Minibinder design against an IS200-like transposase

The target is the IS200-like transposase from Eubacteriales, possibly a single domain of it.

Target sequence: MKIRRERHRVWSLSYHAVFVVKYRKPCITDEIADFLLDEMRHLLEGWGGELIEGKADRDHLHLLFSLPPDKELARYIGLMKQVSARQVRKKYKEQLKEYLWGDSFWTDGYYLGSTGGANLEVIEEYIKKQGQPKRKYVRKSELS

Starting binder sequence: DERVERYHRQAMAVVRRAADPDATLQDLEEGEEEIRRLYWEFAAVATPDQDEGLQMILAARTFLIALIAKRRQ

Predicted structure:
């Protein structure tokens, strides 16, 4: 007897991403933060995932979230950025004109890490790598 | 510049304390806020060529956020 359908939620992969506003513009107000986090929650739920925790600061957004194992992470990160950028610019057009031009909102890249468990040496090496030039999407296929 | 290295050392010290099995949830929460303060302090004086240094601080903070979320589970 398989019980996998009851356990597949337990097997969802957890990720932590940081999206940074283009040029580090400090345009995320409390209202925009709530809007962005609501958008992320709705998208993730529609894909069978969950926003576990979201924290905003004035120029970036920390997201701890899960996706089912059959969802390719890099693709859904791209959708999260693309959809949220379109919606936030649509709703807050007047406010954002002071900070941004064109159609962009997020930088091209993102930070991605897995939750917990790694030993200190692995974590230190990972963090040190963040101070070096890095290729975009270096983590997208390898984490999903 | 020694300033970039100082911020990185301070952020890494927080990460090391958070990895201690004896760290409490409050220790982790205080550590996350300390890294957030380091980020904005560095961001206030960083030049454009120091963006990668700021990215290291964000990576350190994301480690703390993830660890806190796991502890609250």
């Amino acid at each position: 007897m398989k019980i996998r359908r009851e356990r597949h939620r337990v097997w969802s992969l957890s990720y932590h991403a940081v999206f940074v506003v283009k040029y580090r513009k400090p345009c995320i107000t409390d209202e925009i933060a709530d809007f962005l986090l609501d958008e992320m929650r709705h998208l993730l739920e529609g894909w069978g995932g969950e926003l576990i925790e979201g924290k905003a600061d004035r120029d970036h957004l920390h997201l701890l979230f899960s996706l089912p194992p059959d969802k390719e992470l890099a693709r859904y990160i791209g959708l999260m950025k693309q959809v949220s950028a379109r919606q936030v610019r649509k709703k807050y057009k007047e406010q954002l004109k002071e900070y941004l031009w064109g159609d962009s909102f997020w930088t091209d890249g993102y930070y991605l890490g897995s939750t917990g468990g790694a030993n200190l040496e692995v974590i230190e090496e990972y963090i040190k790598k963040q101070g070096q030039p890095k290729r975009k999407y270096v983590r997208k296929s390898e984490l999903s | 510049d020694e300033r970039v290295e100082r911020y990185h050392r301070q952020a890494m010290a927080v990460v090391r304390r958070a990895a201690d099995p004896d760290a409490t949830l409050q220790d982790l929460e205080e550590g996350e806020e300390e890294i957030r303060r380091l980020y904005w302090e560095f961001a206030a004086v960083a030049t454009p060529d120091q963006d990668e240094g700021l990215q290291m601080i964000l990576a350190a903070r994301t480690f703390l956020i993830a660890l806190i979320a796991k502890r609250r589970q």

All structures here are computer models, and every effect on binding is predicted from them rather than measured.

Step 1 is T62L. In the starting design, which is the first baseline, T62 on binder helix 3 lies against target H16 and Y111 and makes a backbone hydrogen bond with H16. The edit is predicted to hurt binding. Leucine keeps both neighbors and reaches target A17, but the hydrogen bond is gone. This spot on the target's strands probably suits a small, polar side chain better than a larger hydrophobic one. T62 stays.

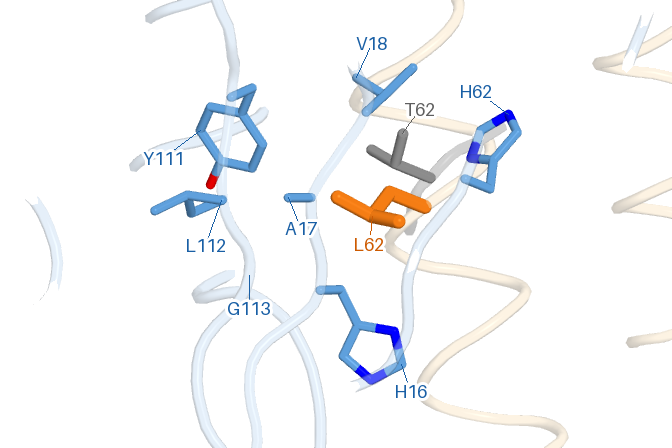
T62L near target H16, A17 and Y111, with the old side chain in gray, the new one in orange and target residues in blue. Each close-up shows one of several predicted models, with close polar atoms joined by dashes; only those that persist from model to model count as bonds in the text.

Step 2 is F63W, at a helix 3 residue that rests on target I123. Benchmarked against the baseline, the variant ranks about equally for predicted binding. Tryptophan keeps I123 and adds target A118. There seems to be room for the larger ring but little reward for it, and the edit is not kept.

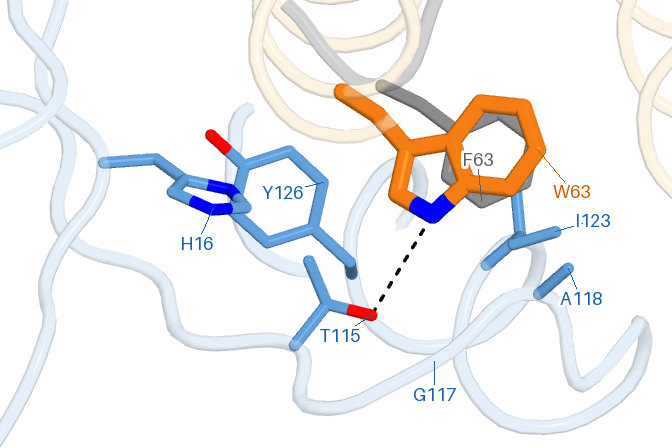
F63W with target A118 and I123.

Step 3 combines A43N and T62S. Binder A43, on helix 2, has no consistent contact with the target, while T62 sits on target H16 and Y111. What the pair produces is much tighter predicted binding. N43 hydrogen bonds to target D59. S62 stays against H16 and Y111 and trades the backbone hydrogen bond for one to target H62. An amide suits an acidic loop, and a small hydroxyl suits a site lined with histidines, so either edit could be responsible. Both enter the baseline.

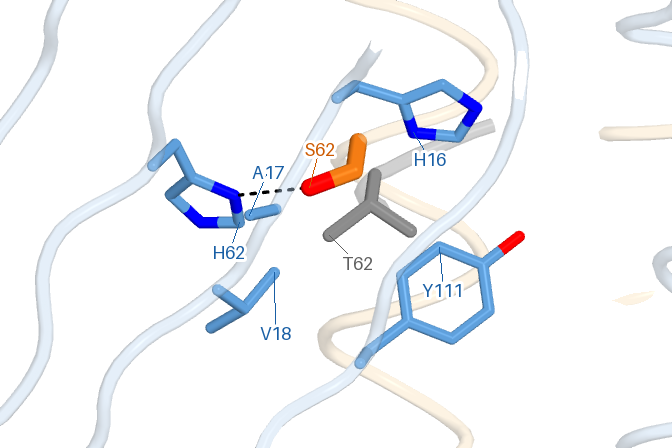
T62S among target H16, H62 and Y111.

Step 4 is W40V. On binder helix 2, W40 lies across target D57, R58 and D59 and hydrogen bonds to D57. In the prediction, this edit makes the design bind worse. Valine has no lasting contact with the target. It is probably too short to reach the loop, and it lacks both the flat surface and the hydrogen bond donor of an indole. W40 stays.

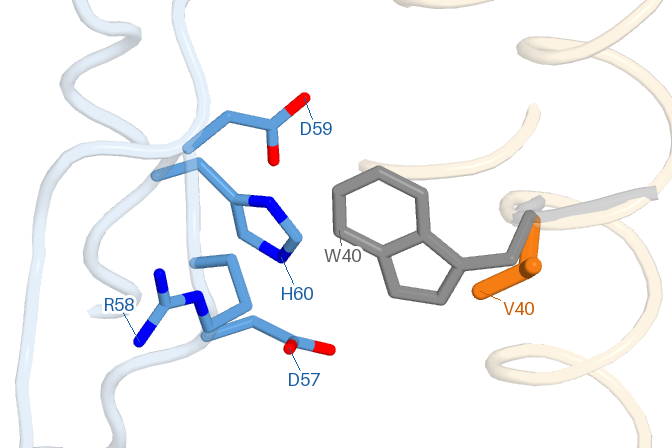
W40V beside target D57, R58 and D59.

Step 5 is P48A, at a binder loop residue with no regular target contact. With the edit in place, predicted binding is about the same as for the baseline. Alanine only grazes target R24, so the position appears to be peripheral. The baseline keeps its proline.

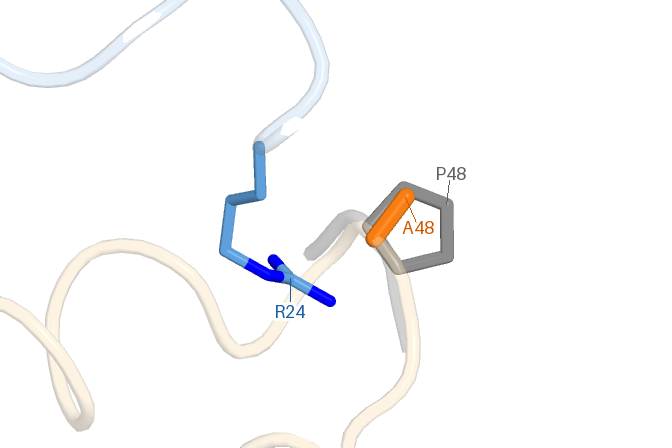
P48A near target R24.

Step 6 combines R36K and L54V. Binder R36, on helix 2, forms a salt bridge with target D57, and L54, on helix 3, leans on target R24. When both edits are introduced, the modeled complex is weaker. Lysine keeps the charge yet hardly reaches D57, while valine still touches R24. Binder N43 also swaps its hydrogen bond from target D59 to R24. Arginine's longer reach and forked tip may be what the salt bridge needs, though the smaller residue at 54 could contribute too. Neither edit is kept.

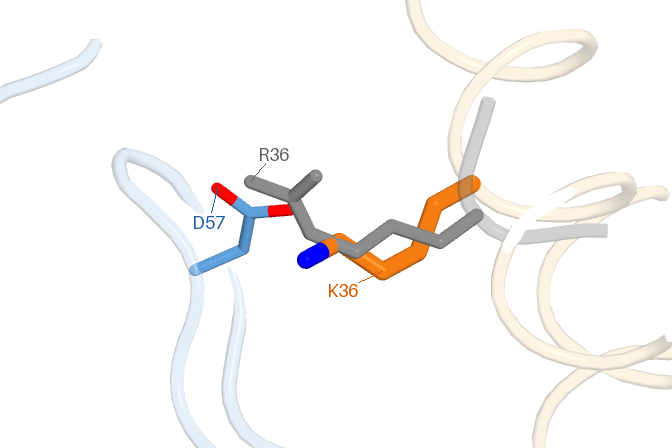
R36K opposite target D57.

Step 7 combines V4A and R36H. V4, on binder helix 1, just brushes target Q130, and R36 is again the partner of target D57. The pair is predicted to hurt binding badly. A4 is out of contact, and H36 offers D57 a hydrogen bond in place of the salt bridge. The bridge from binder E32 to target K55 disappears as well. A shorter, mostly neutral histidine is a plausible cause, in keeping with step 6, but neither step changes position 36 alone. The baseline stands.

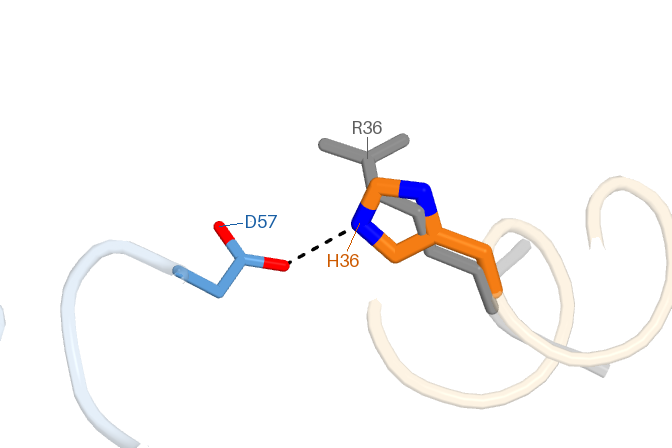
R36H opposite target D57.

Step 8 combines D51N and S62R, both on helix 3. Binder D51 forms a salt bridge with target R24, and S62 nestles among target H16, H62 and Y111. Against the baseline, this variant ranks far lower for predicted binding. It has no reliably modeled binding position, so its contacts cannot be read. Asparagine removes the charge that pairs with R24, and arginine is likely too big for a site where leucine already fared poorly. Either could be damaging, and both are dropped.

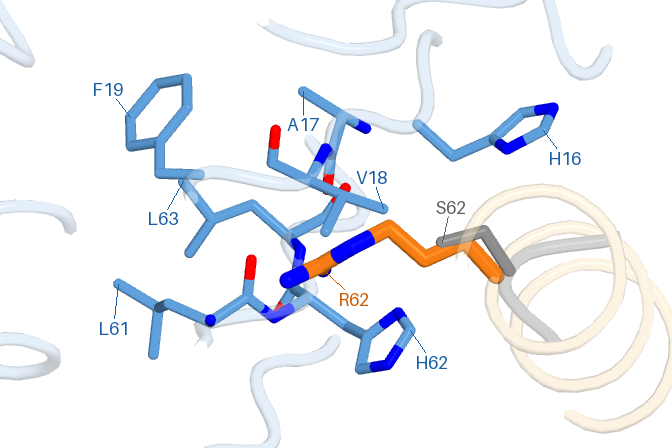
S62R near target H16, V18 and H62, with the variant laid onto the earlier design's pose.

Step 9 is M56Q. On binder helix 3, M56 touches target Y126, I127, K129 and Q130, where a target helix runs into a loop. What this edit produces is tighter predicted binding. Glutamine still lies against Y126 and I127 and adds a hydrogen bond to the backbone of Y126. Helix ends expose unpaired backbone groups, which an amide can satisfy and methionine cannot, and that probably explains the gain. Further along the binder, K70 and Q73 pick up target W11. Q56 joins the baseline.

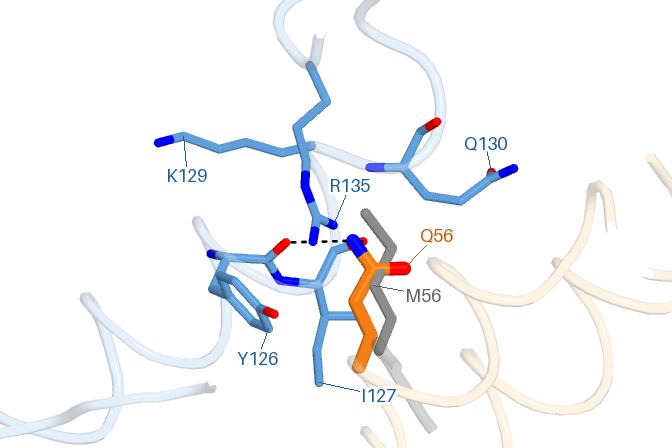
M56Q next to target Y126, I127, K129 and Q130.

Step 10 is D51E, which lengthens the binder acid paired with target R24. The design is predicted to bind no differently. Glutamate preserves the salt bridge and adds some packing against R24, suggesting that either length of acid will serve. D51 is retained.

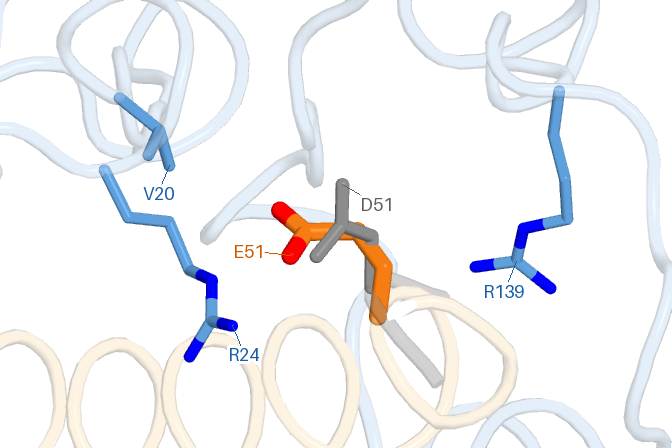
D51E facing target R24.

Step 11 combines R61L and K70L, both on helix 3. Binder R61 forms a salt bridge with target D57 and touches target H62, though it also sits near the like charge of target K55. Binder K70 rests on target W11. With these edits in place, predicted binding is far weaker than for the baseline. The leucines keep the contacts with H62 and W11, but the salt bridge is lost, as is the hydrogen bond from binder Q56 to target Y126. Pairing with D57 may be worth more than escaping the repulsion from K55, although K70L could share the blame. Both edits are discarded.

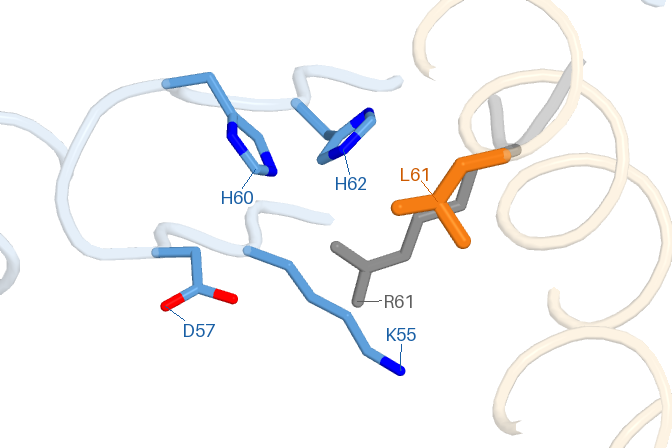
R61L among target K55, D57 and H62.

Step 12 is A66L, at a helix 3 alanine that touches target H16. When it is introduced, the modeled complex is about as tight as before. Leucine reaches target W11, L64 and T115, while binder S62 shifts its hydrogen bond from target H16 to H62 and binder F63 moves from target L120 to A118. The extra packing may be offset by these rearrangements, or may simply be worth little. A66 stays.

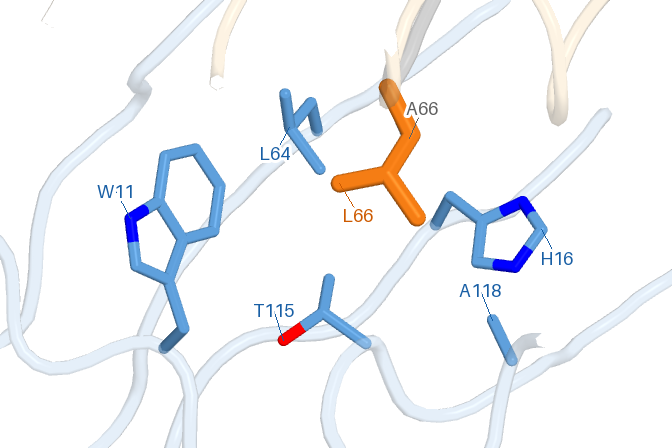
A66L with target W11, H16, L64 and T115.

Step 13 combines G53S and Q55M on helix 3. Binder G53 makes no persistent target contact, and Q55 only skims target V18, V20, Y110, Y111 and Y126. The pair is predicted to help binding. S53 remains out of contact, whereas M55 settles against V18, V20, Y110, Y111 and Y137. A flexible hydrophobic side chain is a natural match for this patch of valines and tyrosines. Replacing glycine may also steady the helix, so the gain cannot be assigned to one edit. Both are carried into the baseline.

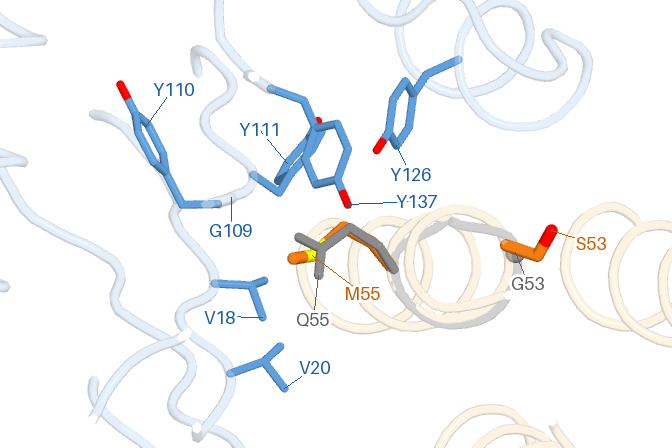
Q55M and G53S with target V18, V20, Y110, Y111 and Y137.

Step 14 combines L54Y and L58Q on helix 3. Binder L54 leans on target R24, and L58 covers target V18, H60 and H62. Compared with the baseline, the variant ranks far lower for predicted binding. Y54 gains a hydrogen bond to R24 and Q58 gains them to both histidines, but binder R61 loses its salt bridge with target D57. The new bonds may not repay that loss and the cost of burying a polar group against V18. The two edits are not separated, and both leucines stay.

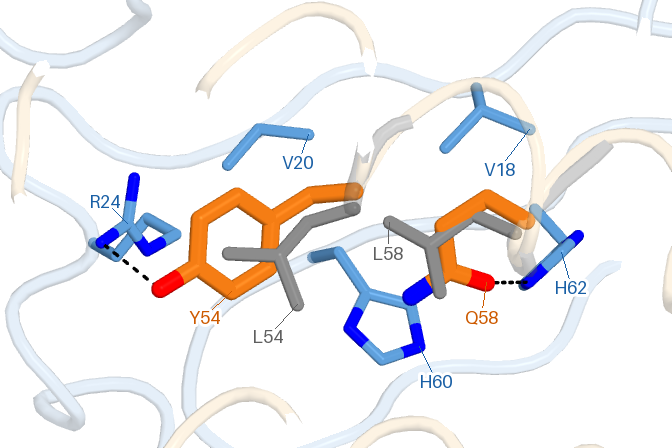
L58Q and L54Y with target V18, R24, H60 and H62.

Step 15 is A66Y. In the current baseline, binder A66 is only lightly in touch with target L64 and T115. What the edit produces is essentially unaltered predicted binding. Tyrosine lies against target W11, L64 and T115, as leucine did in step 12. This site seems to accept bulk without rewarding it, and the alanine is kept.

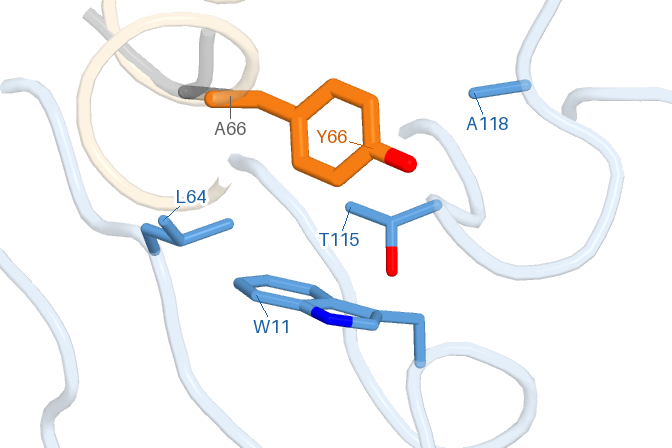
A66Y with target W11, L64 and T115.

Step 16 combines R16H and T47I. Binder R16, on helix 1, forms a salt bridge with target E124 but lies near the positive target K128, and the binder loop residue T47 grazes target R24. Together the edits leave the design binding no differently in the prediction. The histidine hydrogen bonds to E124, and I47 is as marginal as the threonine. Relief from the K128 repulsion may balance the lost salt bridge. Neither edit is adopted.

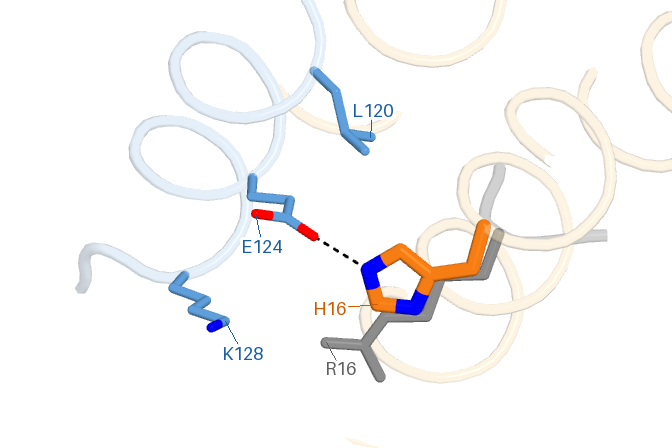
R16H near target L120, E124 and K128.

Step 17 combines D51E and A59L on helix 3. Binder D51 pairs with target R24, and A59 fits against target Y111 and Y126. With both in place, predicted binding is far weaker than for the baseline. E51 keeps the salt bridge, but L59 touches only Y126, and binder M55 also loses Y111. Since D51E alone was neutral on an earlier baseline, A59L is the likely cause. The leucine probably wedges helix 3 away from a surface that alanine lets it approach closely. The baseline is unchanged.

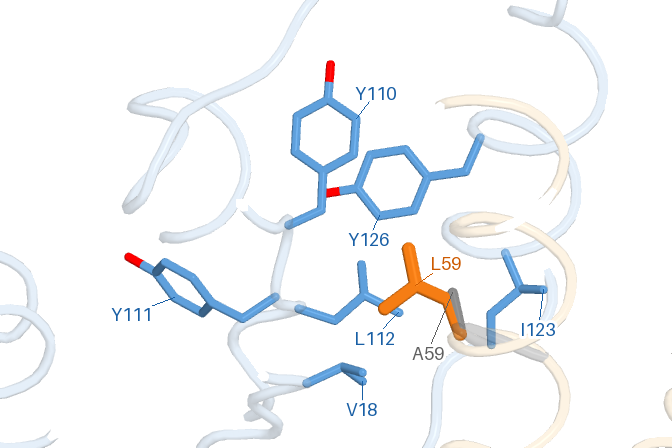
A59L beside target Y111 and Y126.

Step 18 is E52F. On binder helix 3, E52 lies along target G131, P133 and Y137. When the edit is introduced, predicted binding is about the same. Phenylalanine keeps P133 and exchanges the others for target Y126, K129 and Q132. The target loop appears to accommodate either side chain, and E52 stays.

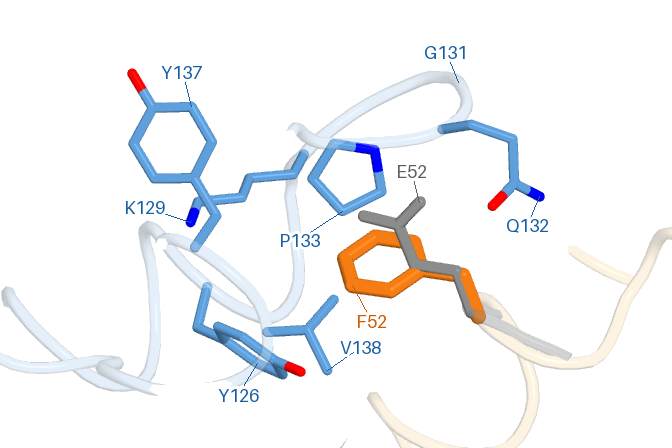
E52F with target Y126, K129, Q132, P133 and Y137.

The best design overall is the one from step 13. It carries A43N, G53S, Q55M, M56Q and T62S, and its confidently modeled complex is predicted to bind far better than the starting one.

Final binder sequence: DERVERYHRQAMAVVRRAADPDATLQDLEEGEEEIRRLYWEFNAVATPDQDESLMQILAARSFLIALIAKRRQ

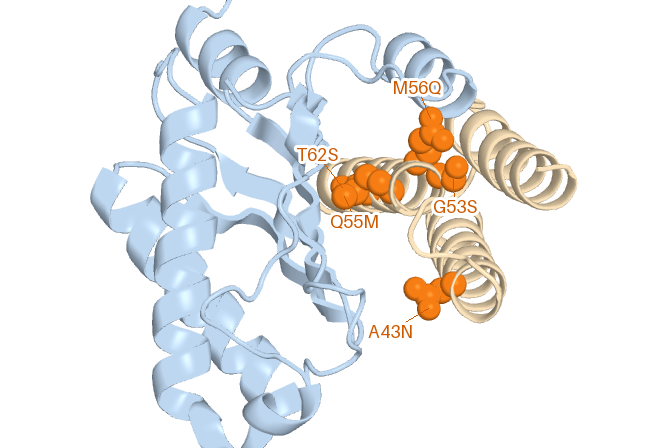
The whole final complex, with the target in pale blue, the binder in pale orange and side chains that differ from the start as orange spheres.

Against this target, the predictions favor a binder whose helix 3 lies close to the target's strands. That means small residues at binder positions 59 and 62, with alanine against target Y111 and Y126 and serine beside target H16 and H62. Around them, the best design places hydrophobic M55 and L58 over target V18 and its neighbors, and an aromatic ring at 63 on target I123. Position 56 does better with an amide that can bond to the target backbone at Y126.

The predictions also favor polar partners around the target's D57 to D59 stretch: binder R36 and R61 for D57, W40 lying across it, and N43 for D59. An acid of either length at binder position 51 pairs with target R24. Of these residues, only the need for W40 is shown by a single edit, while support for the rest comes from combined edits.

The changes to avoid, as far as the models show, are bulk at binder positions 59 or 62, a small residue at 40, and anything that costs a salt bridge to target D57. Larger side chains at 52, 63 and 66 are tolerated but bring no predicted gain, and added hydrogen bonds do not guarantee one when existing interactions are given up.